# Designing a minibinder for a Vibrio DUF695 protein

The target is a DUF695 domain-containing protein from Vibrio.

Target sequence: MSLNLEETAWSIAQGRTPEYKFEIRFRQFKEKPPTTEYGQRLNIFWEMSDVLSNGFPNKSELDKLHDFENRLIEAVENDEFSIMSMVLTGNGERELVFHTPDPQEFVSRLSSMPQEQVPYPIQINLNEDPEWDYYFDEISNIRGA

Starting binder: MEVLEVDLTYKQTLKLAEIVEEEYGEYEDGDIVVKYDEEENRLYVYVVDEDGERYASSVDLNQ

Structure prediction before any mutation:
Amino acid sequence: MSLNLEETAWSIAQGRTPEYKFEIRFRQFKEKPPTTEYGQRLNIFWEMSDVLSNGFPNKSELDKLHDFENRLIEAVENDEFSIMSMVLTGNGERELVFHTPDPQEFVSRLSSMPQEQVPYPIQINLNEDPEWDYYFDEISNIRGA
Amino acid sequence: MEVLEVDLTYKQTLKLAEIVEEEYGEYEDGDIVVKYDEEENRLYVYVVDEDGERYASSVDLNQ
């Protein structure tokens, strides 16, 4: 049975540490996701240039972030090649969390999607995560467990 | 941690997040609260500070 990512649910959580406010958009799965098949985790960190005193982006940065996310989703999720599980925002940074079977193909698609005249201000971490521990640990923290 | 107990589509979540993030941009010292109205199937966004709660915007989930 094919995974229909367009029909998965999302939600949002908000919180704060003593130092900053944060926001988490997260995907919710009705069935256990295919974590072993999508066992490589890419964490994409966007370092904001125009950050408000509360750690959140101003309007100009938000527009750039919105364009980047839409392009990337179109490049890697529409054919169910990869799955985005969370987007975390705060402290001058946005983190997009993807799970993929093929990180080299992921980076190839990222490089081939529409670009701006300056490089996107991103850093990418790759880790094996065949149980999606990163995602499920964060969901547990959101729920207070 | 404040969790919105409503299932949203990706597009609805993007729209809500954009509104919340823009309000943080306009009201740096306050908090943003999102409330769900089940009868209207609509999300209401409020700015909260020491003076109280002020309506800012909403998202129609029937769209």
């Amino acid at each position: 049975m094919s995974l229909n990512l367009e029909e998965t649910a999302w939600s949002i959580a908000q919180g704060r540490t003593p130092e900053y406010k944060f926001e988490i958009r997260f995907r919710q799965f009705k069935e256990k996701p295919p974590t072993t098949e999508y066992g490589q985790r890419l964490n994409i960190f966007w370092e904001m240039s125009d950050v408000l005193s509360n750690g959140f982006p101003n309007k100009s940065e938000l527009d750039k972030l919105h364009d980047f996310e839409n392009r990337l989703i179109e490049a890697v999720e529409n054919d169910e090649f990869s799955i985005m599980s969370m987007v975390l925002t705060g402290n001058g940074e946005r983190e997009l969390v993807f799970h993929t079977p093929d990180p080299q193909e992921f980076v190839s698609r990222l490089s081939s999607m529409p670009q701006e005249q300056v490089p996107y201000p991103i850093q990418i971490n790759l880790n094996e995560d065949p149980e999606w521990d990163y995602y499920f640990d964060e969901i547990s923290n959101i729920r207070g467990a | 941690m404040e969790v919105l107990e409503v299932d949203l589509t990706y597009k609805q979540t993007l729209k809500l997040a954009e509104i919340v993030e823009e309000e943080y941009g306009e009201y740096e010292d306050g908090d943003i609260v999102v409330k769900y109205d089940e009868e209207e199937n609509r999300l209401y966004v409020y700015v909260v500070d020491e003076d109280g709660e002020r309506y800012a915007s909403s998202v129609d989930l029937n769209q």

All structures and outcomes described here are computed predictions, and none has been checked by experiment.

## The binder's N-terminal loop and first helix

What does D7R/E21S do, given that binder Asp7 contacts target Ala9 and Gln28, while binder Glu21 lies against target Glu23, Phe56 and Leu62 and forms a salt bridge with Arg94? The design is a much poorer predicted binder. Arg7 and Ser21 find hydrogen bonds to the target backbone, but these probably cannot replace the lost Gln28 hydrogen bond, salt bridge and packing.

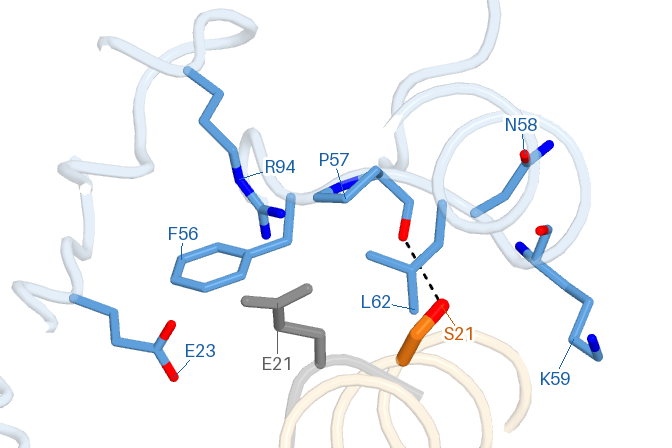
E21S, with the old side chain in gray, the new one in orange and target residues, including Phe56, Pro57 and Arg94, in blue. Each close-up shows one of several predicted models, with close polar atoms joined by dashes; some don't hold up in repeat predictions, and the text doesn't count them.

Binder Tyr10 rests against target Trp10 and Met84 and hydrogen-bonds to Glu69, so how does Y10L fare? It comes out behind in the prediction. Leucine retains only the Trp10 contact, suggesting that tyrosine's reach and hydroxyl are useful here.

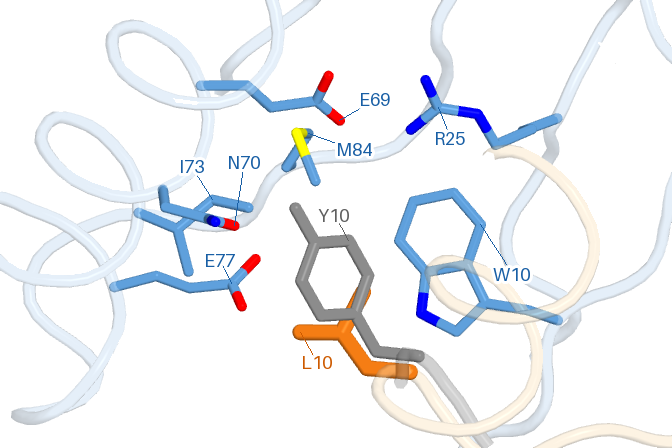
Y10L beside target Trp10, Glu69 and Met84.

What about Y10L/E22D, which also shortens binder Glu22, the salt-bridge partner of target Lys59? The modelled interaction is weaker than the starting design's. Asp22 keeps the bridge and Leu10 touches target Trp10 and Ile73, but the missing Glu69 and Met84 contacts again seem the likely cost.

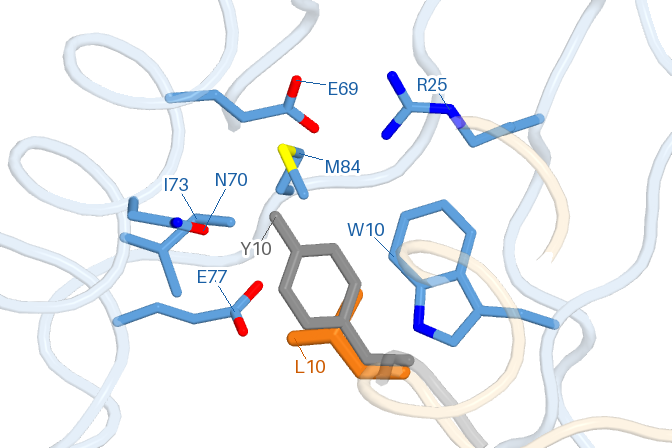
Y10L with target Trp10, Glu69, Ile73 and Met84.

In the loop, binder Leu4 makes backbone hydrogen bonds with target Ser11 and Ile12, and binder Leu8 with target Trp10. What follows from L4N/L8F? The design falls far behind in the prediction. Phe8 adds packing against Trp10, but binder positions 4 and 6 lose their bonds to Ser11, perhaps because the loop sits differently.

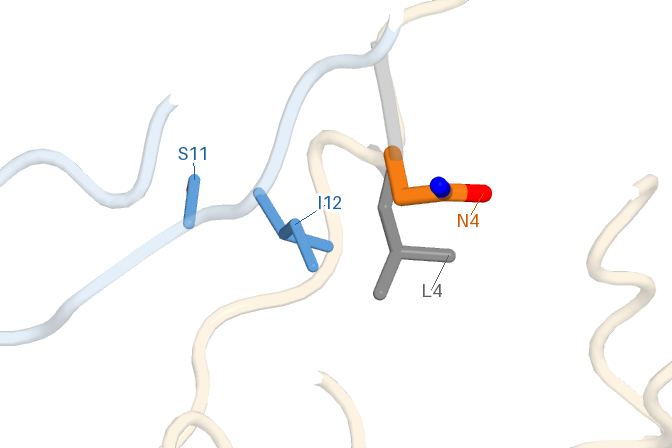
L4N next to target Ser11 and Ile12.

How does V6T/L16M fare, when the backbone of binder Val6 bonds to target Ser11 and binder Leu16, in the helix, only grazes target Ile12? The modelled interaction gets much weaker. Met16 settles against Ile12 and Thr6 bonds to the target's Trp10 backbone, but both Ser11 bonds disappear again. The loop's fit may matter more than extra packing.

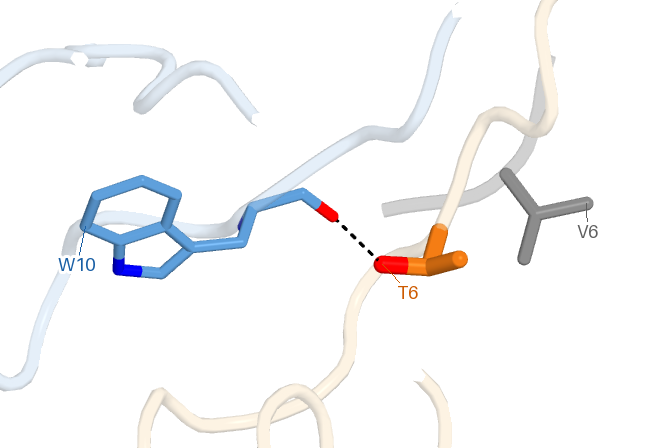
V6T beside target Trp10.

Binder Met1 nestles among target Ala13, Gln14, Phe22 and Ile142. What happens with M1Q/Y10L, which also replaces the tyrosine facing target Glu69? This is a far poorer predicted binder, and it cannot be placed reliably on the target. Since Y10L alone costs less, losing the nonpolar methionine probably adds to the damage.

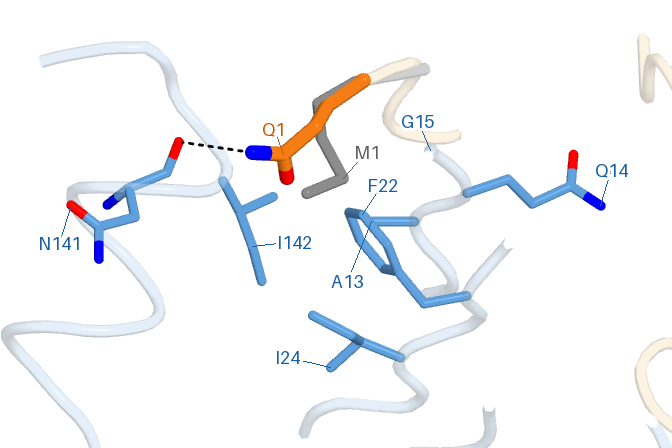
M1Q among target Ala13, Gln14, Phe22 and Ile142.

Binder Glu2 and Leu8 pair backbone to backbone with target Gln14 and Trp10, so what does E2T/L8W do? It lands far behind in the prediction. Its position on the target is too uncertain for contacts to explain why.

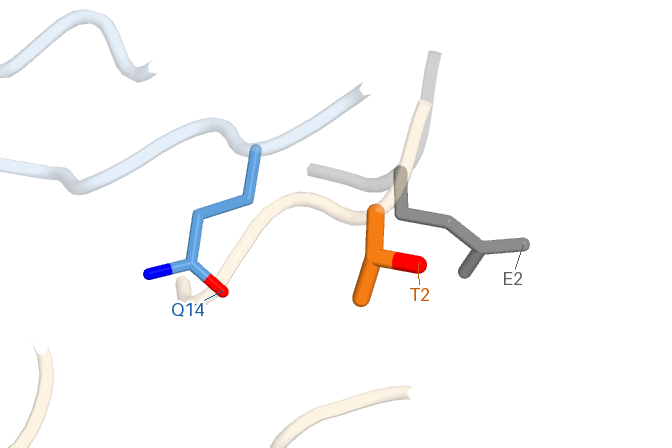
E2T next to target Gln14.

## The helix and the loop and strand beyond it

What comes of E18Y, which replaces a binder glutamate that forms a salt bridge with target Lys59? It comes out ahead in the prediction and becomes the working design. Tyr18 lies against Leu62 and His66 on a target helix and hydrogen-bonds to Asp63, while binder Leu14 also gains contact with His66. A broad ring with a polar tip seems to suit this partly nonpolar surface better than a charge does.

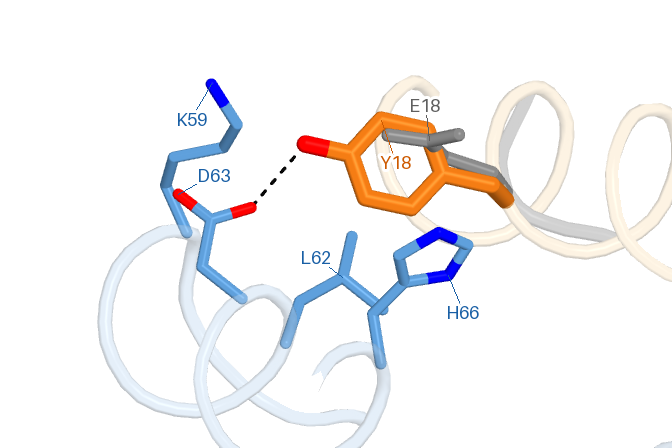
E18Y with target Lys59, Leu62, Asp63 and His66.

On the binder's first strand, Asp31 forms salt bridges with target Arg16 and Lys21. How does D31A compare? The modelled interaction gets weaker. Alanine only brushes Lys21, so this basic patch likely favors a negative partner.

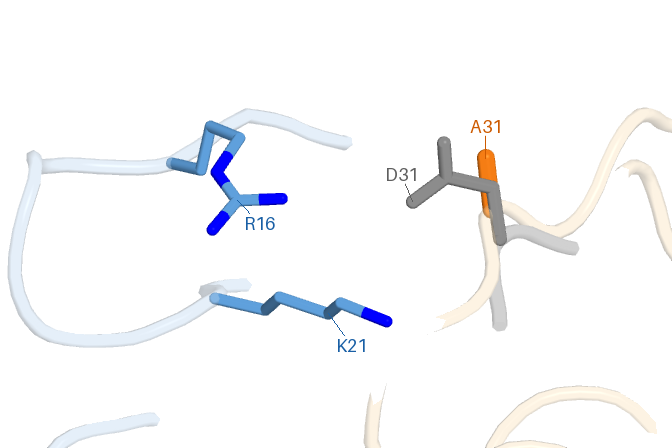
D31A near target Arg16 and Lys21.

And D29S, at a binder loop aspartate that hardly reaches target Lys21? The prediction is essentially unchanged. Serine makes equally little contact, suggesting that an acid contributes little without a close partner.

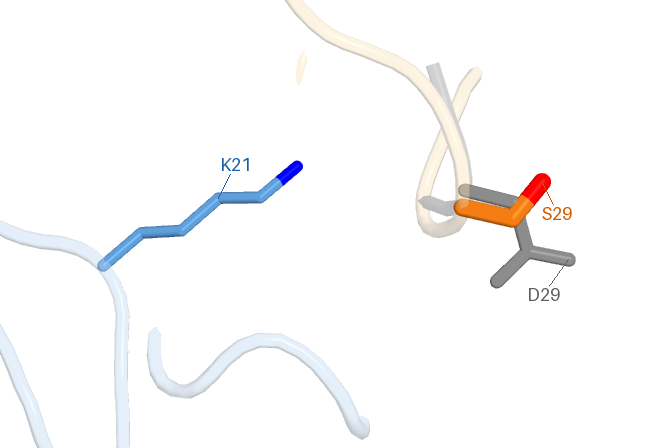
D29S near target Lys21.

What does E22D do alone, now that binder Glu22 both leans on target Lys59 and pairs with its charge? The design is about level in the prediction, and Glu22 stays. Aspartate gives up the packing but keeps the salt bridge, so the extra length appears dispensable.

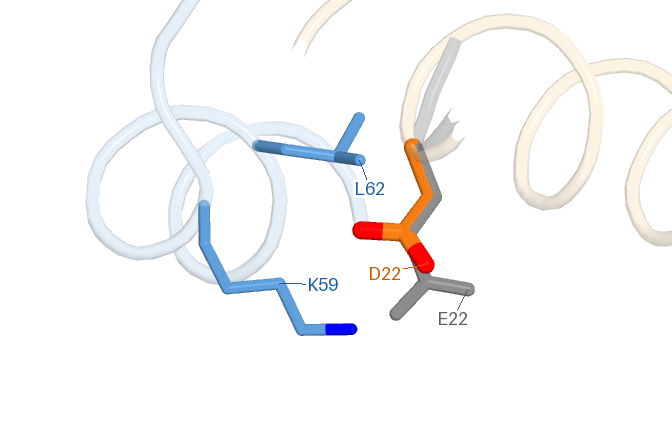
E22D beside target Lys59 and Leu62.

Binder Tyr24 touches target Lys21 and Phe56, hydrogen-bonds to Gln14 and bonds through its backbone to Asn54. What is the effect of D7I/Y24I, which also replaces the aspartate bonded to target Gln28? The design is a much poorer predicted binder. The isoleucines keep the Ala9, Asn54 and Phe56 contacts but lose Gln28, Gln14 and Lys21. Removing polar groups at either site could be responsible.

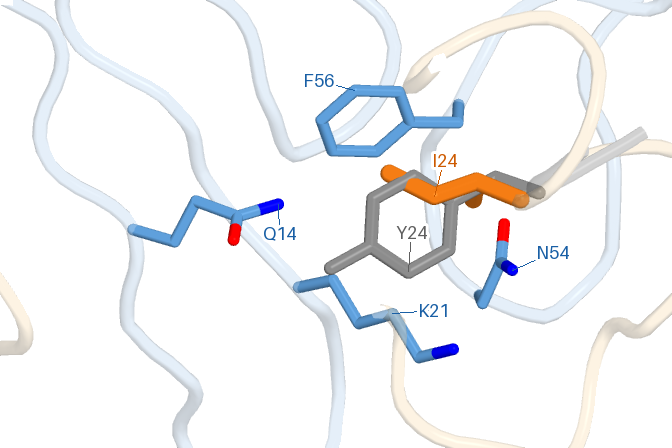
Y24I among target Gln14, Lys21, Asn54 and Phe56.

What about E22D/Y24F, which shortens the partner of target Lys59 and removes the hydroxyl from binder Tyr24? It comes out behind in the prediction. Asp22 keeps its bridge, while Phe24 stays on target Phe56 but loses Gln14 and Lys21. Because E22D alone is neutral, the missing polar group is the likely cause.

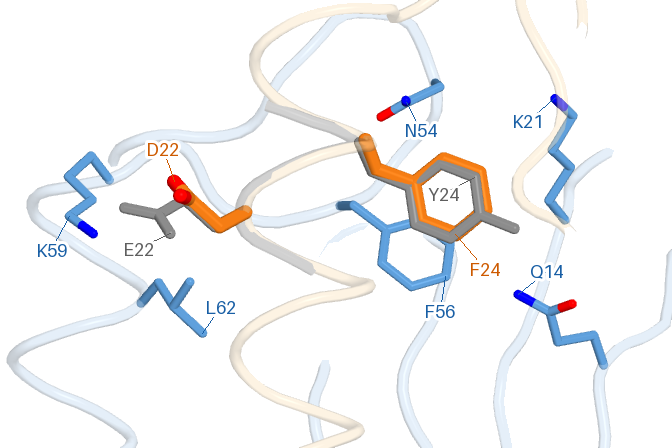
E22D/Y24F with target Gln14, Lys21, Phe56 and Lys59.

How does L16H/E21Y fare, with binder Leu16 just skimming target Ile12 and binder Glu21 paired with target Arg94? The modelled interaction gets far weaker. Yet His16 hydrogen-bonds to target Gln14 and Glu23, and Tyr21 packs widely and bonds to target Glu23 and Arg94. These gains do not explain the result, though the lost salt bridge or crowding might.

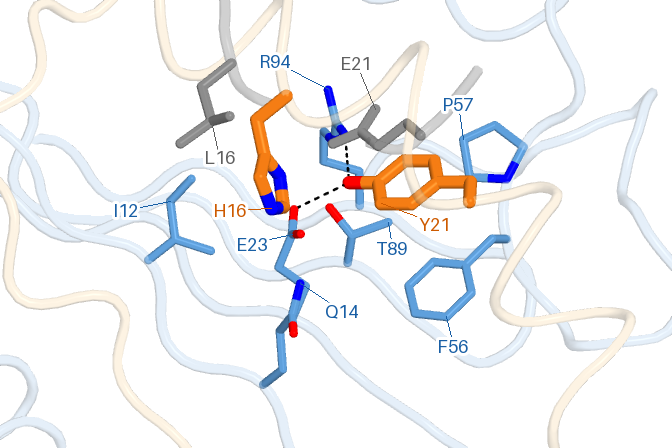
L16H/E21Y among target Ile12, Gln14, Glu23, Phe56 and Arg94.

What does M1I/D31P do to the binder's hold around target Phe22 and its salt bridges with target Arg16 and Lys21? The design drops far behind in the prediction. Ile1 keeps target Phe22 and Ile142 but loses Ala13 and Gln14, and Pro31 makes no lasting contact. Binder residues 24, 28 and 30 also lose hydrogen bonds, so proline may distort the nearby backbone, though the two mutations' effects cannot be separated.

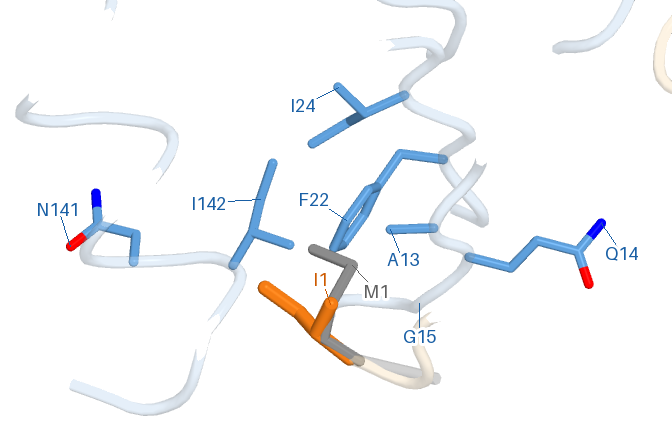
M1I among target Ala13, Gln14, Phe22 and Ile142.

## Where the helix faces the target's strands

Binder Ala17 sits against target Arg25, so what does adding a hydroxyl with A17S change? Predicted binding stays about the same, and alanine is retained. Ser17 hydrogen-bonds to target Glu23 and Arg25, which perhaps only repays the cost of taking its hydroxyl out of water.

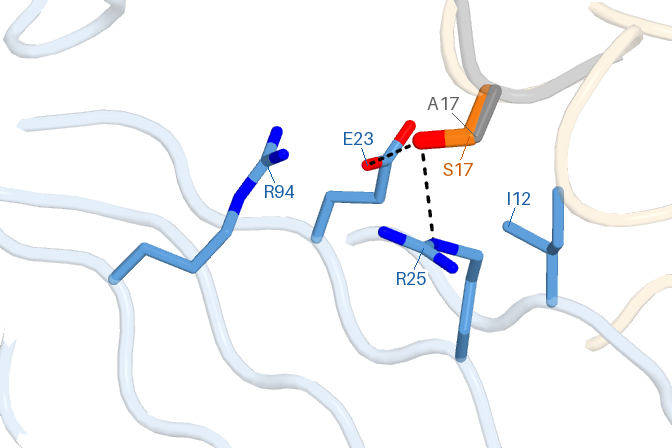
A17S beside target Glu23 and Arg25.

What happens with T13N/Y24N, where binder Thr13 touches target Trp10 and Arg25, and binder Tyr24 meets target Gln14, Lys21, Asn54 and Phe56? This is a better predicted binder, and both mutations join E18Y in the working design. Asn13 stays against Trp10 and hydrogen-bonds to Arg25 and the target's Ser11 backbone. Asn24 loses Gln14 but hydrogen-bonds to Lys21, keeping Asn54 and Phe56. Short amides appear to fit these polar surroundings, but neither mutation can be credited alone.

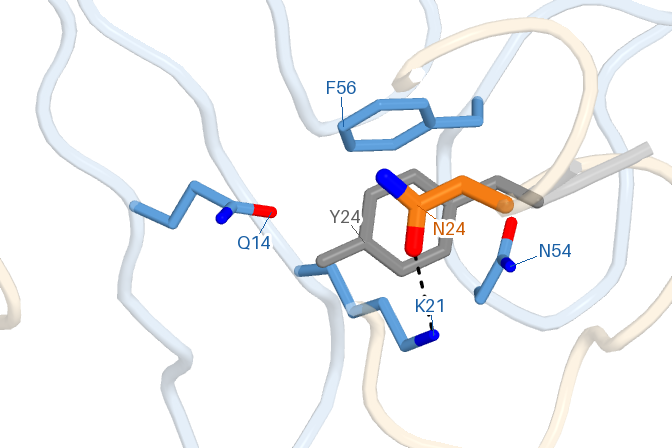
Y24N among target Gln14, Lys21, Asn54 and Phe56.

How does A17S/E21L compare, changing the binder alanine on target Arg25 and the binder glutamate paired with target Arg94? The modelled interaction is much weaker, and no dependable bound arrangement emerges. Leucine cannot form the salt bridge, a plausible cost shared with serine and tyrosine at position 21.

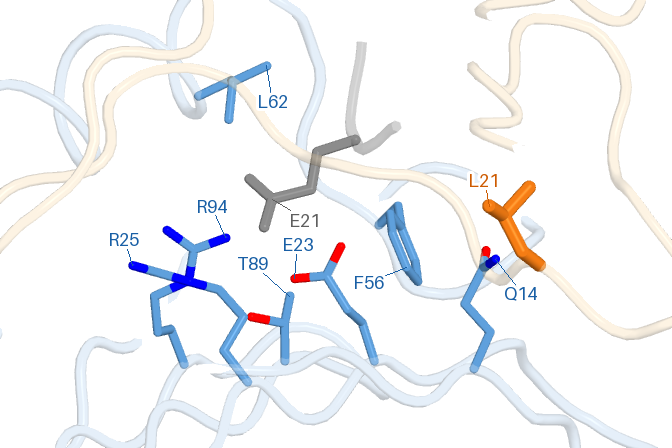
E21L laid onto the earlier design's pose, with target Glu23, Phe56, Leu62 and Arg94.

And A17S by itself in this working design, where binder Ala17 still rests on target Arg25? It comes out behind in the prediction. Ser17 touches Arg25 but now hydrogen-bonds only to target Glu23. Possibly binder Asn13, which bonds to Arg25 in the working design, leaves the hydroxyl less to gain. The same mutation can fare differently once its neighbors change.

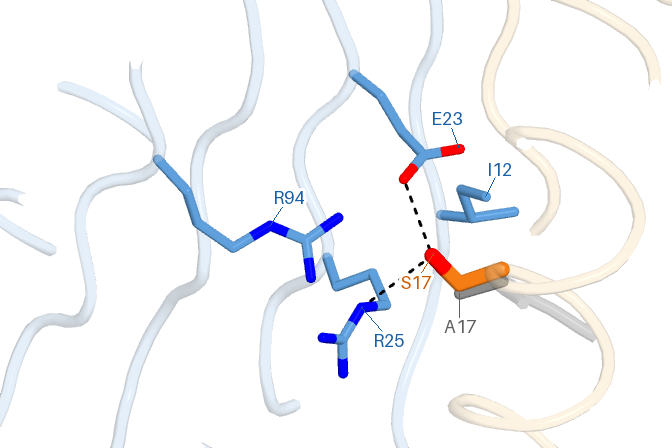
A17S with target Ile12, Glu23, Arg25 and Arg94.

## The whole interface

The best design carries T13N/E18Y/Y24N and is a far better predicted binder than the start, with a confidently modelled interface.

Final binder: MEVLEVDLTYKQNLKLAYIVEEENGEYEDGDIVVKYDEEENRLYVYVVDEDGERYASSVDLNQ

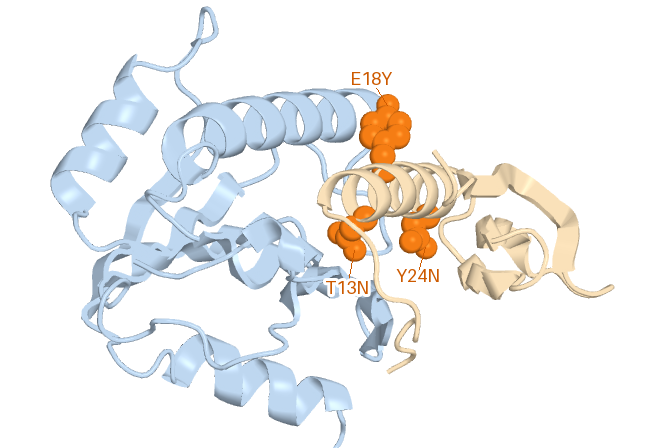
The final complex, with the target in pale blue, the binder in pale orange and the T13N/E18Y/Y24N side chains as orange spheres.

The predictions favor a binder whose N-terminal loop pairs its backbone with the target strand from Trp10 to Gln14, with nonpolar Met1 tucked against target Phe22 and Ile142. Along the binder helix, they favor tyrosines that both pack and hydrogen-bond: one at position 10 for target Trp10, Met84 and Glu69, and one at 18 for target Leu62, His66 and Asp63. They also favor asparagines at 13 and 24, taken together, and a small alanine at 17.

Acidic binder residues suit the target's basic ones: Glu21 for Arg94, glutamate or aspartate at 22 for Lys59, and Asp31 for Arg16. The predictions argue against disturbing the N-terminal loop, removing the charge at 21 or 31, or making position 24 wholly nonpolar, although much of that evidence comes from paired mutations.